The target is a YCII-related domain-containing protein from Lysinibacillus. Its site combines an exposed strand edge with a largely hydrophobic surface flanked by helices.

Target sequence: MPLYLFVVNYEIPGPAKGLVNAENEWEAEGLIEQAKRCEEDQITLREIKDFEELKEIIGENGVIQFS

Starting minibinder, 93 residues: MEEFLDEFKEFVEESDDDEALLVLAGAIFLIKMPLIRKRKEGDSFMIEFKQEGDSFEFIIYDGDEPVSYNFSSREELKEAAKNAIEEVKELLQ

Predicted complex (target, then binder):
């Protein structure tokens, strides 16, 4: 099952960030919308396709850059 | 499966980046949750990350009331992640 990094762009108190696993982006957005009571245009997703990609994100850099 | 868990454990022990640690620990928890809950395959889980000062919080959304896990320091978060890795390894045996 795919893993997604998410950001919900709240103005107050600020962005919510996290992880969700879902079958696809549509299901991921639905879960986030229900949990955070937000609109889909407030959600940014990045799919992490497998363990190798997760390792690269976390790996030698040791930093998740959202910049 | 066990191969990547050993790599994750190494990253947890050596991490000095709070955001990387949050993502790694969160991923480990997402792997663990279906195994513990024994729910239908393909159950989806959502974890929200929060950090305030030296403290960390995971909020887990699984369809019921959200559950919070709180960690007072980086050391506590690392310990929780390592324990979760070992638990996953045992559940997969």
């Amino acid at each position: 099952m795919p893993l997604y990094l998410f950001v919900v762009n709240y103005e107050i108190p600020g962005p919510a960030k996290g992880l969700v696993n879902a079958e696809n982006e549509w299901e991921a957005e639905g879960l986030i919308e229900q949990a955070k009571r937000c609109e889909e245009d407030q959600i940014t997703l990045r799919e992490i396709k497998d363990f190798e990609e997760l390792k690269e994100i976390i790996g030698e850099n040791g930093v998740i850059q959202f910049s | 499966m066990e191969e990547f868990l050993d790599e994750f454990k190494e990253f947890v022990e050596e991490s000095d980046d709070d955001e990387a640690l949050l993502v790694l620990a969160g991923a480990i928890f997402l792997i663990k949750m279906p195994l513990i809950r024994k729910r239908k395959e393909g159950d989806s889980f959502m974890i929200e990350f929060k950090q305030e000062g030296d403290s960390f919080e995971f909020i887990i959304y699984d369809g019921d009331e959200p559950v919070s896990y709180n960690f007072s320091s980086r050391e506590e978060l690392k310990e929780a992640a390592k324990n979760a890795i070992e638990e996953v390894k045992e559940l997969l045996q």

All structures and binding outcomes here were computed rather than measured. Initially, the binder's first strand paired with target Lys17, Leu19 and Asn21, while its first two helices covered target Phe51, Leu54 and Ile58. Each variant added mutations to the baseline, the best binder so far.

## Variant 1: positions 48 and 61

After p.Glu48Trp + p.Tyr61Leu, the binder was predicted to hold on far more loosely than the baseline. Trp48 reached target Phe6 and Ala35 but gave up the salt bridge to Lys36, while the shorter binder Leu61 only grazed target Ala35.

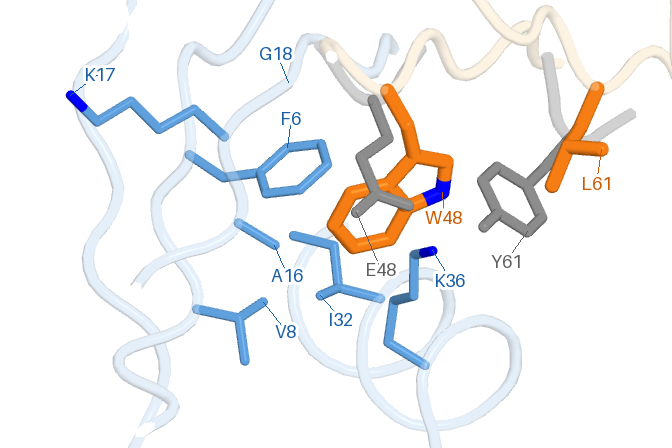
The p.Glu48Trp + p.Tyr61Leu mutations, old side chains gray and new orange, with target residues including Phe6 and Lys36 in blue. In every panel, a dashed line is a polar contact in that particular model; the text follows the consensus of the predictions, so the two can differ.

## Variant 2: the pairing strand

Against the baseline, p.Ile47Leu + p.Phe49Gln ranked far lower for predicted binding. Both positions kept their backbone hydrogen bonds, but polar Gln49 lost the ring's packing against target Gly18 and Leu19, and the binder shifted. Strand pairing alone was apparently insufficient.

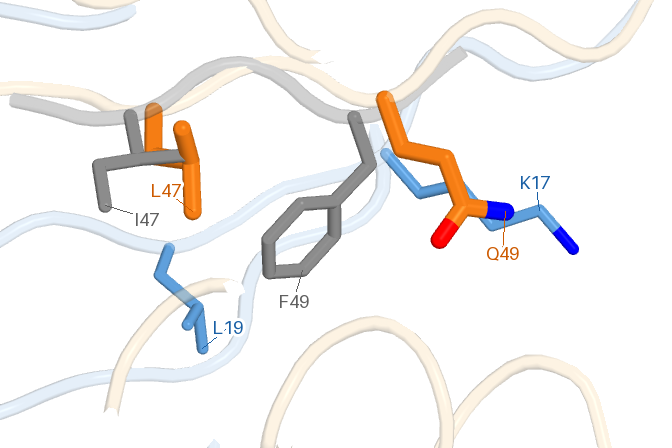
The p.Ile47Leu + p.Phe49Gln mutations by target Lys17 and Leu19, with the old binder superimposed on the new pose.

## Variant 3: loops and strand

The combination p.Asp17Ala + p.Ser44Asp + p.Ile47Glu + p.Phe49Trp seemed to hurt modelled binding. Trp49 additionally reached target Leu5 and Ile64, but binder Ala17 left target Gly62. Binder Asp44 lost the hydrogen bond to target Asn21 and sat near Glu27, probably repelling it.

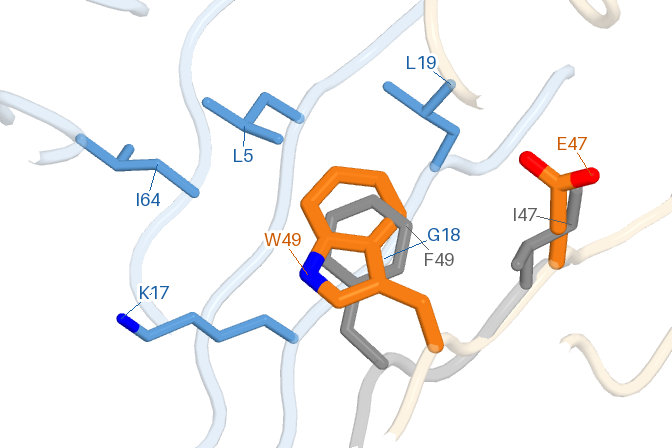
The p.Phe49Trp + p.Ile47Glu mutations near target Leu5, Leu19 and Ile64.

## Variant 4: positions 30 and 49

Together, p.Leu30Tyr + p.Phe49Val destabilized the predicted complex. Tyr30 hydrogen-bonded to target Asn21, but neither new side chain rested against target Leu19. The polar gain may not have repaid the lost hydrophobic cover.

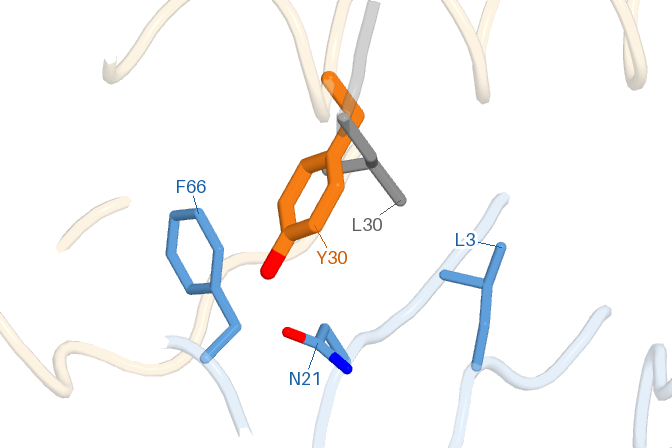
The p.Leu30Tyr mutation by target Leu3 and Asn21, with the old binder superimposed on the new pose.

## Variant 5: helices and strand

For p.Phe11Leu + p.Glu19Asp + p.Ala27Pro + p.Phe49Tyr, expected binding was weaker than the baseline's. Asp19 exchanged packing against target Ile64 and Phe66 for a salt bridge with Lys17. Binder Pro27 touched target Leu19, which binder Tyr49 had left, but proline may have strained the helix.

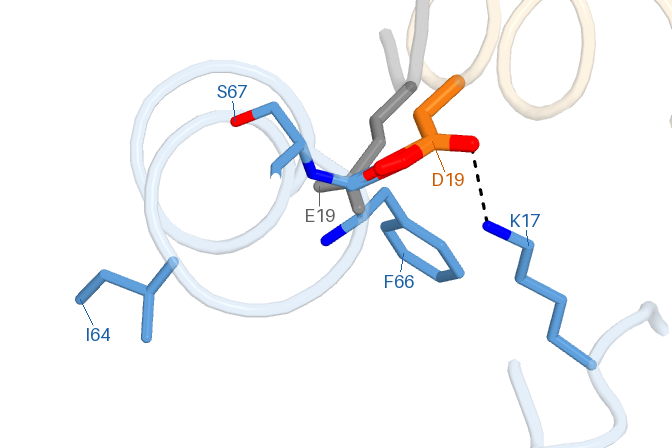
The p.Glu19Asp mutation near target Lys17, Ile64 and Phe66.

## Variant 6: positions 4 and 48

With p.Phe4Trp + p.Glu48Arg, the modelled grip was looser than the baseline's. Trp4 still met target Phe51, whereas Arg48 put a positive charge beside target Lys36, plausibly turning attraction into repulsion.

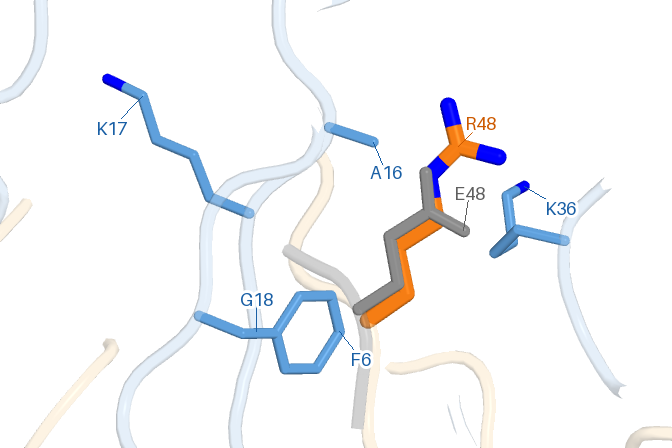
The p.Glu48Arg mutation near target Phe6 and Lys36.

## Variant 7: amino terminus and strand

The p.Phe4Leu + p.Met46Phe + p.Glu48Ala + p.Phe49Tyr variant ranked below the baseline for predicted binding. Phe46 gained target Leu31 but lost Ile32 and Lys36, suggesting that flexible methionine fitted better. Binder Ala48 also removed the salt bridge.

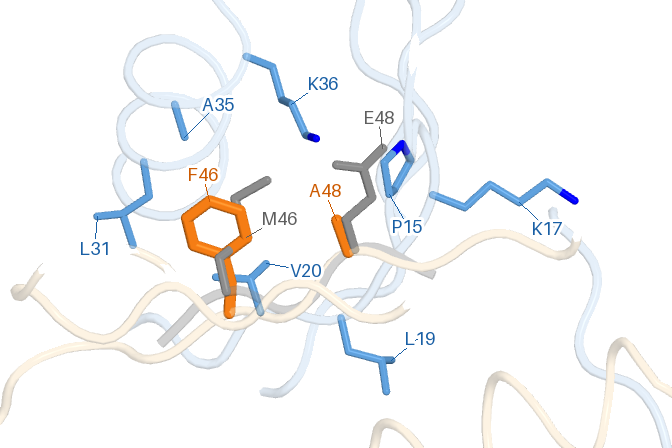
The p.Met46Phe + p.Glu48Ala mutations near target Pro15, Val20, Leu31 and Lys36.

## Variant 8: positions 46 and 48

The pair p.Met46Asn + p.Glu48Ile seemed to hurt predicted binding severely. The binder could not be placed reliably, leaving its contacts unknown. A likely cause was losing both the methionine nestled among target Phe6, Val20 and Ile32 and the charge partner of target Lys36.

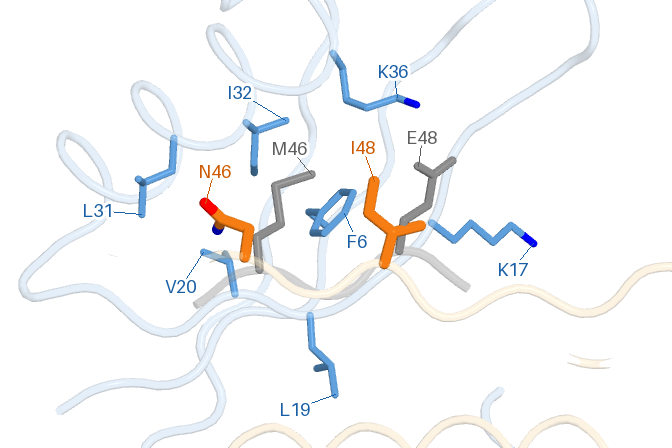
The p.Met46Asn + p.Glu48Ile variant superimposed on the earlier pose, near target Phe6, Val20, Ile32 and Lys36.

## Variant 9: positions 4 and 15

Introducing p.Phe4Tyr + p.Ser15Val stabilized the predicted complex, and this became the baseline. Tyr4 stayed against target Phe51, and Val15, like the serine, made no lasting contact. Binder Met1 and Phe11 gained target Asp50 and Phe51 respectively, while binder Glu7 lost its salt bridge to target Lys55. These shifts did not clearly explain the gain.

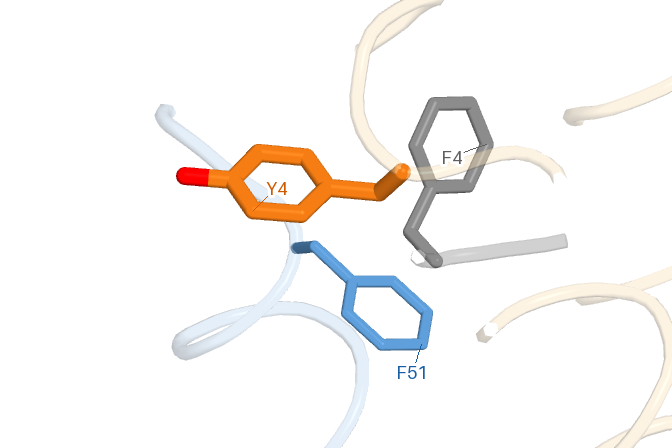
The p.Phe4Tyr mutation beside target Phe51.

## Variant 10: side-chain sizes

For p.Phe11Leu + p.Ala20Gly + p.Ser44Ala + p.Phe49Trp, expected binding was on par with the baseline, which stayed in place. Leu11 and Gly20 drew back from target Ile58, and Ala44 lost serine's hydrogen bonds. Trp49 kept target Gly18 and Leu19 while adding Leu5, perhaps compensating.

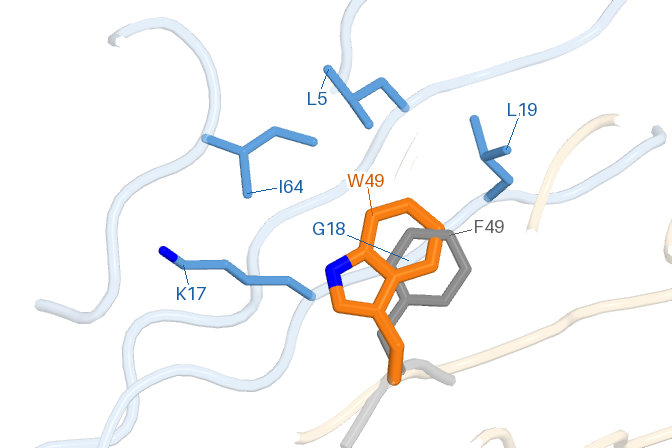
The p.Phe49Trp mutation near target Leu5, Gly18 and Leu19.

## Variant 11: charges at 30 and 49

After p.Leu30Lys + p.Phe49Glu, the binder was predicted to hold more loosely than the baseline. Lys30 hydrogen-bonded to the backbone of target Met1, but both positions lost their packing against target Leu19. Charged groups probably suited this greasy patch poorly.

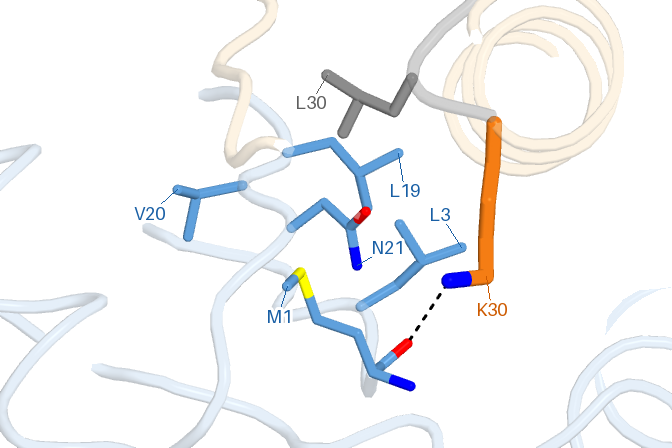
The p.Leu30Lys mutation near target Met1, Leu3 and Leu19.

## Variant 12: helices and second strand

Compared with the baseline, p.Glu7Asn + p.Ala20Gly + p.Val23Ile + p.Tyr61Phe ranked higher for predicted binding and was carried forward. Ile23 kept target Leu5 and traded Ile64 for Ile58, possibly using room freed by binder Gly20. Asn7 and Phe61 retained target Phe51 and Ala35 respectively. No single mutation could be credited.

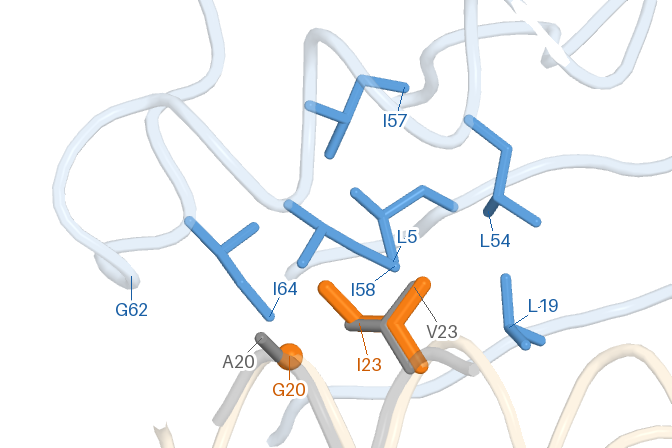
The p.Val23Ile + p.Ala20Gly mutations near target Leu5, Ile58 and Ile64.

## Variant 13: leucine and proline

The pair p.Phe11Leu + p.Ser44Pro appeared to harm modelled binding relative to the new baseline. Leu11 no longer reached target Ile58, and Pro44, lacking serine's hydrogen-bond donors, lost its links to target Asn21 and Glu27.

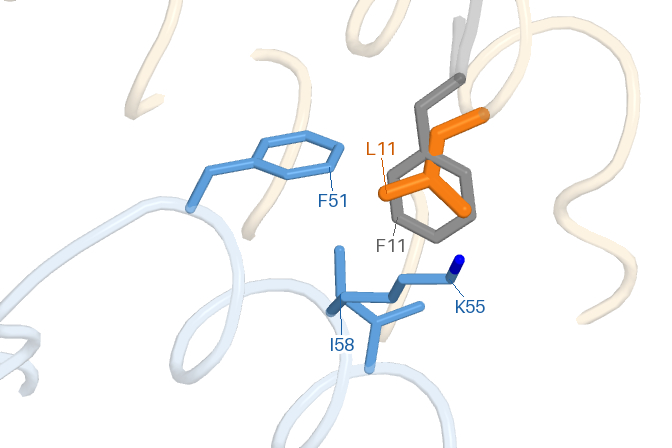
The p.Phe11Leu mutation near target Phe51, Lys55 and Ile58.

## Variant 14: glutamate and methionine

Combining p.Phe11Glu + p.Ser44Met destabilized the computed complex. Glu11 likewise fell short of target Ile58. Met44 spread across target Asn21, Glu27 and Leu31 without serine's hydrogen bonds, and this broader packing apparently did not offset the losses.

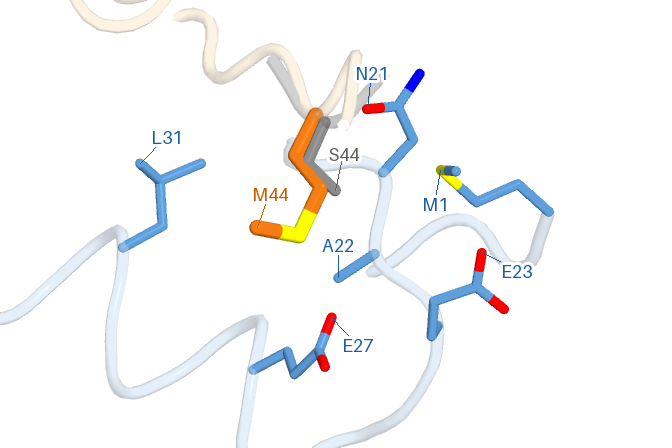
The p.Ser44Met mutation near target Asn21, Glu27 and Leu31.

## Variant 15: positions 8 and 45

With p.Phe8Leu + p.Phe45Leu, binding was expected to be weaker than the baseline's. Leu8 kept target Phe51 but lost Leu54, perhaps for lack of reach. Binder Leu45 stayed paired with the backbone of target Asn21 but lost a further hydrogen bond to that residue.

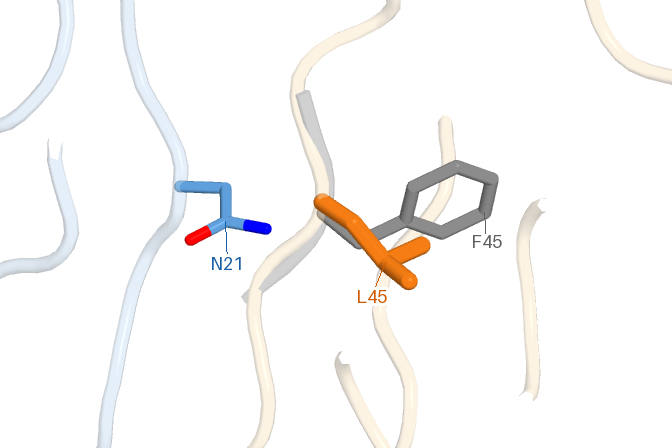
The p.Phe45Leu mutation beside target Asn21.

## Variant 16: helices and loop

After p.Phe11Met + p.Glu19Arg + p.Leu24Phe + p.Asp43Trp, the predicted hold was looser than the baseline's. Phe24 settled against target Leu54 and Ile58, while Trp43 merely brushed target Met1. Met11 lost target Ile58 and Arg19 lost the salt bridge to target Lys17, possibly outweighing the added packing.

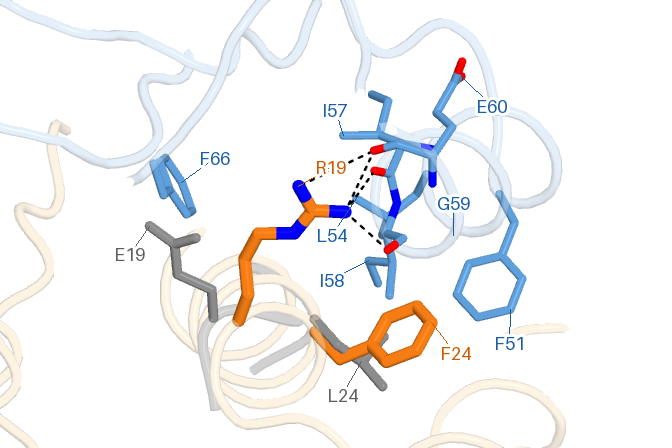
The p.Glu19Arg + p.Leu24Phe mutations near target Leu54, Ile58 and Phe66.

## Variant 17: positions 8 and 47

The p.Phe8Leu + p.Ile47Val variant placed below the baseline for computed binding. Val47 kept its backbone bond to target Leu19 and added packing there, but Leu8 again lost target Leu54, hinting that the ring mattered.

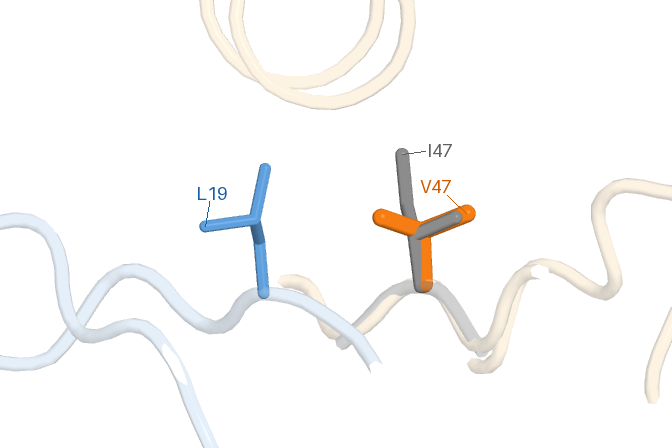
The p.Ile47Val mutation beside target Leu19.

## Variant 18: helices and both strands

The set p.Phe8Gln + p.Leu24Met + p.Phe45Arg + p.Phe61Arg seemed to damage predicted binding greatly. Arg45 formed a salt bridge with target Glu27, and Met24 gained packing. However, Gln8 lost target Leu54 and Arg61 scarcely met target Ala35. Replacing several aromatics with polar residues may also have disturbed the binder's fold.

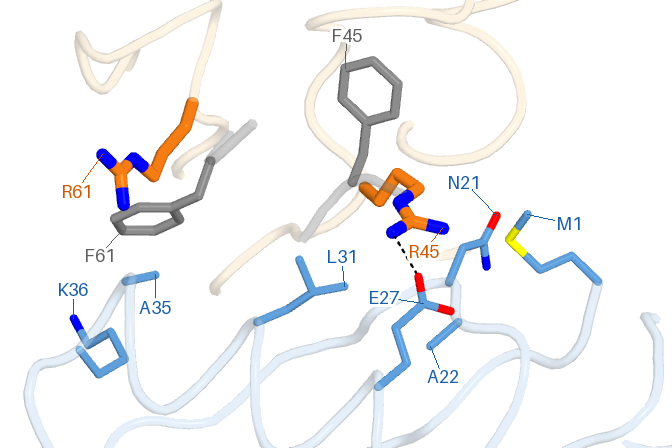
The p.Phe45Arg + p.Phe61Arg mutations near target Asn21, Glu27 and Ala35.

## Variant 19: helix, loop and strand

Together, p.Phe8Leu + p.Asp43Ser + p.Ser44Pro + p.Ile47Val made the modelled complex less stable. Leu8 once more lost target Leu54, and Pro44 touched target Leu31 instead of hydrogen-bonding to Asn21 and Glu27. Either loss could have contributed.

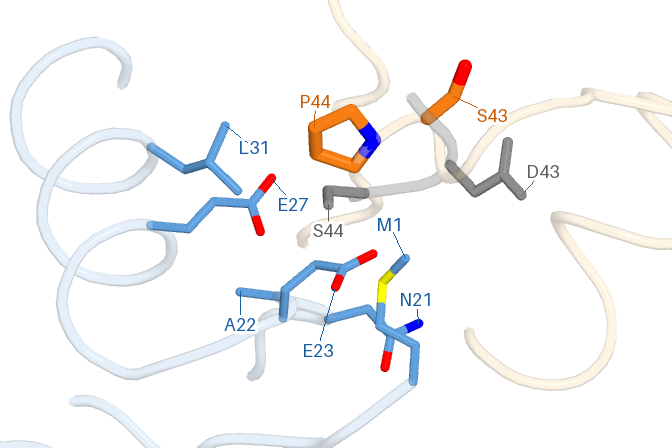
The p.Ser44Pro + p.Asp43Ser mutations near target Asn21, Glu27 and Leu31.

## What the target wants

The best design by predicted binding was variant 12, carrying p.Phe4Tyr + p.Glu7Asn + p.Ser15Val + p.Ala20Gly + p.Val23Ile + p.Tyr61Phe.

Final sequence: MEEYLDNFKEFVEEVDDDEGLLILAGAIFLIKMPLIRKRKEGDSFMIEFKQEGDSFEFIIFDGDEPVSYNFSSREELKEAAKNAIEEVKELLQ

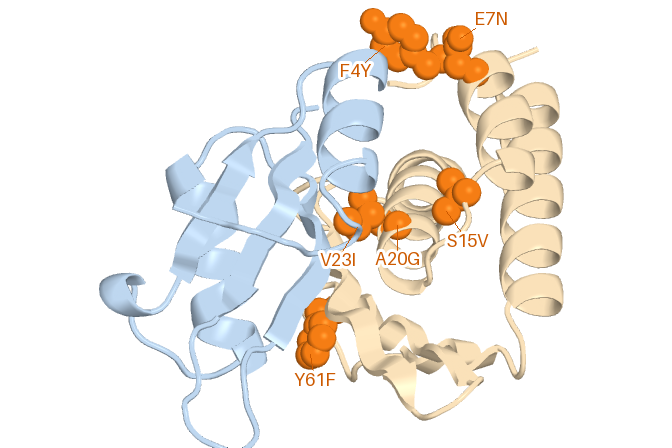
The final complex, target pale blue and binder pale orange, with side chains changed from the start as orange spheres.

Mutations always came in groups, so individual preferences remained inferences. The predictions favored binder positions 45, 47 and 49 pairing with the target's strand edge. Around that backbone, they favored flexible, hydrophobic Met46 against target Phe6 and Val20, acidic Glu48 beside target Lys36, and small, polar Ser44 bonding to target Asn21 and Glu27. Binder Leu30 and Phe49 covered target Leu19, with tryptophan tolerated at 49 in one combination.

Over target Phe51, Leu54 and Ile58, the predictions favored aromatics at binder positions 4, 8 and 11, with Ile23 alongside; another ring at binder position 61 met target Ala35. They disfavored variants that placed charged or polar groups over the hydrophobic patches, set like charges beside target Lys36 or Glu27, shrank binder Phe8, or put proline at binder position 27 or 44.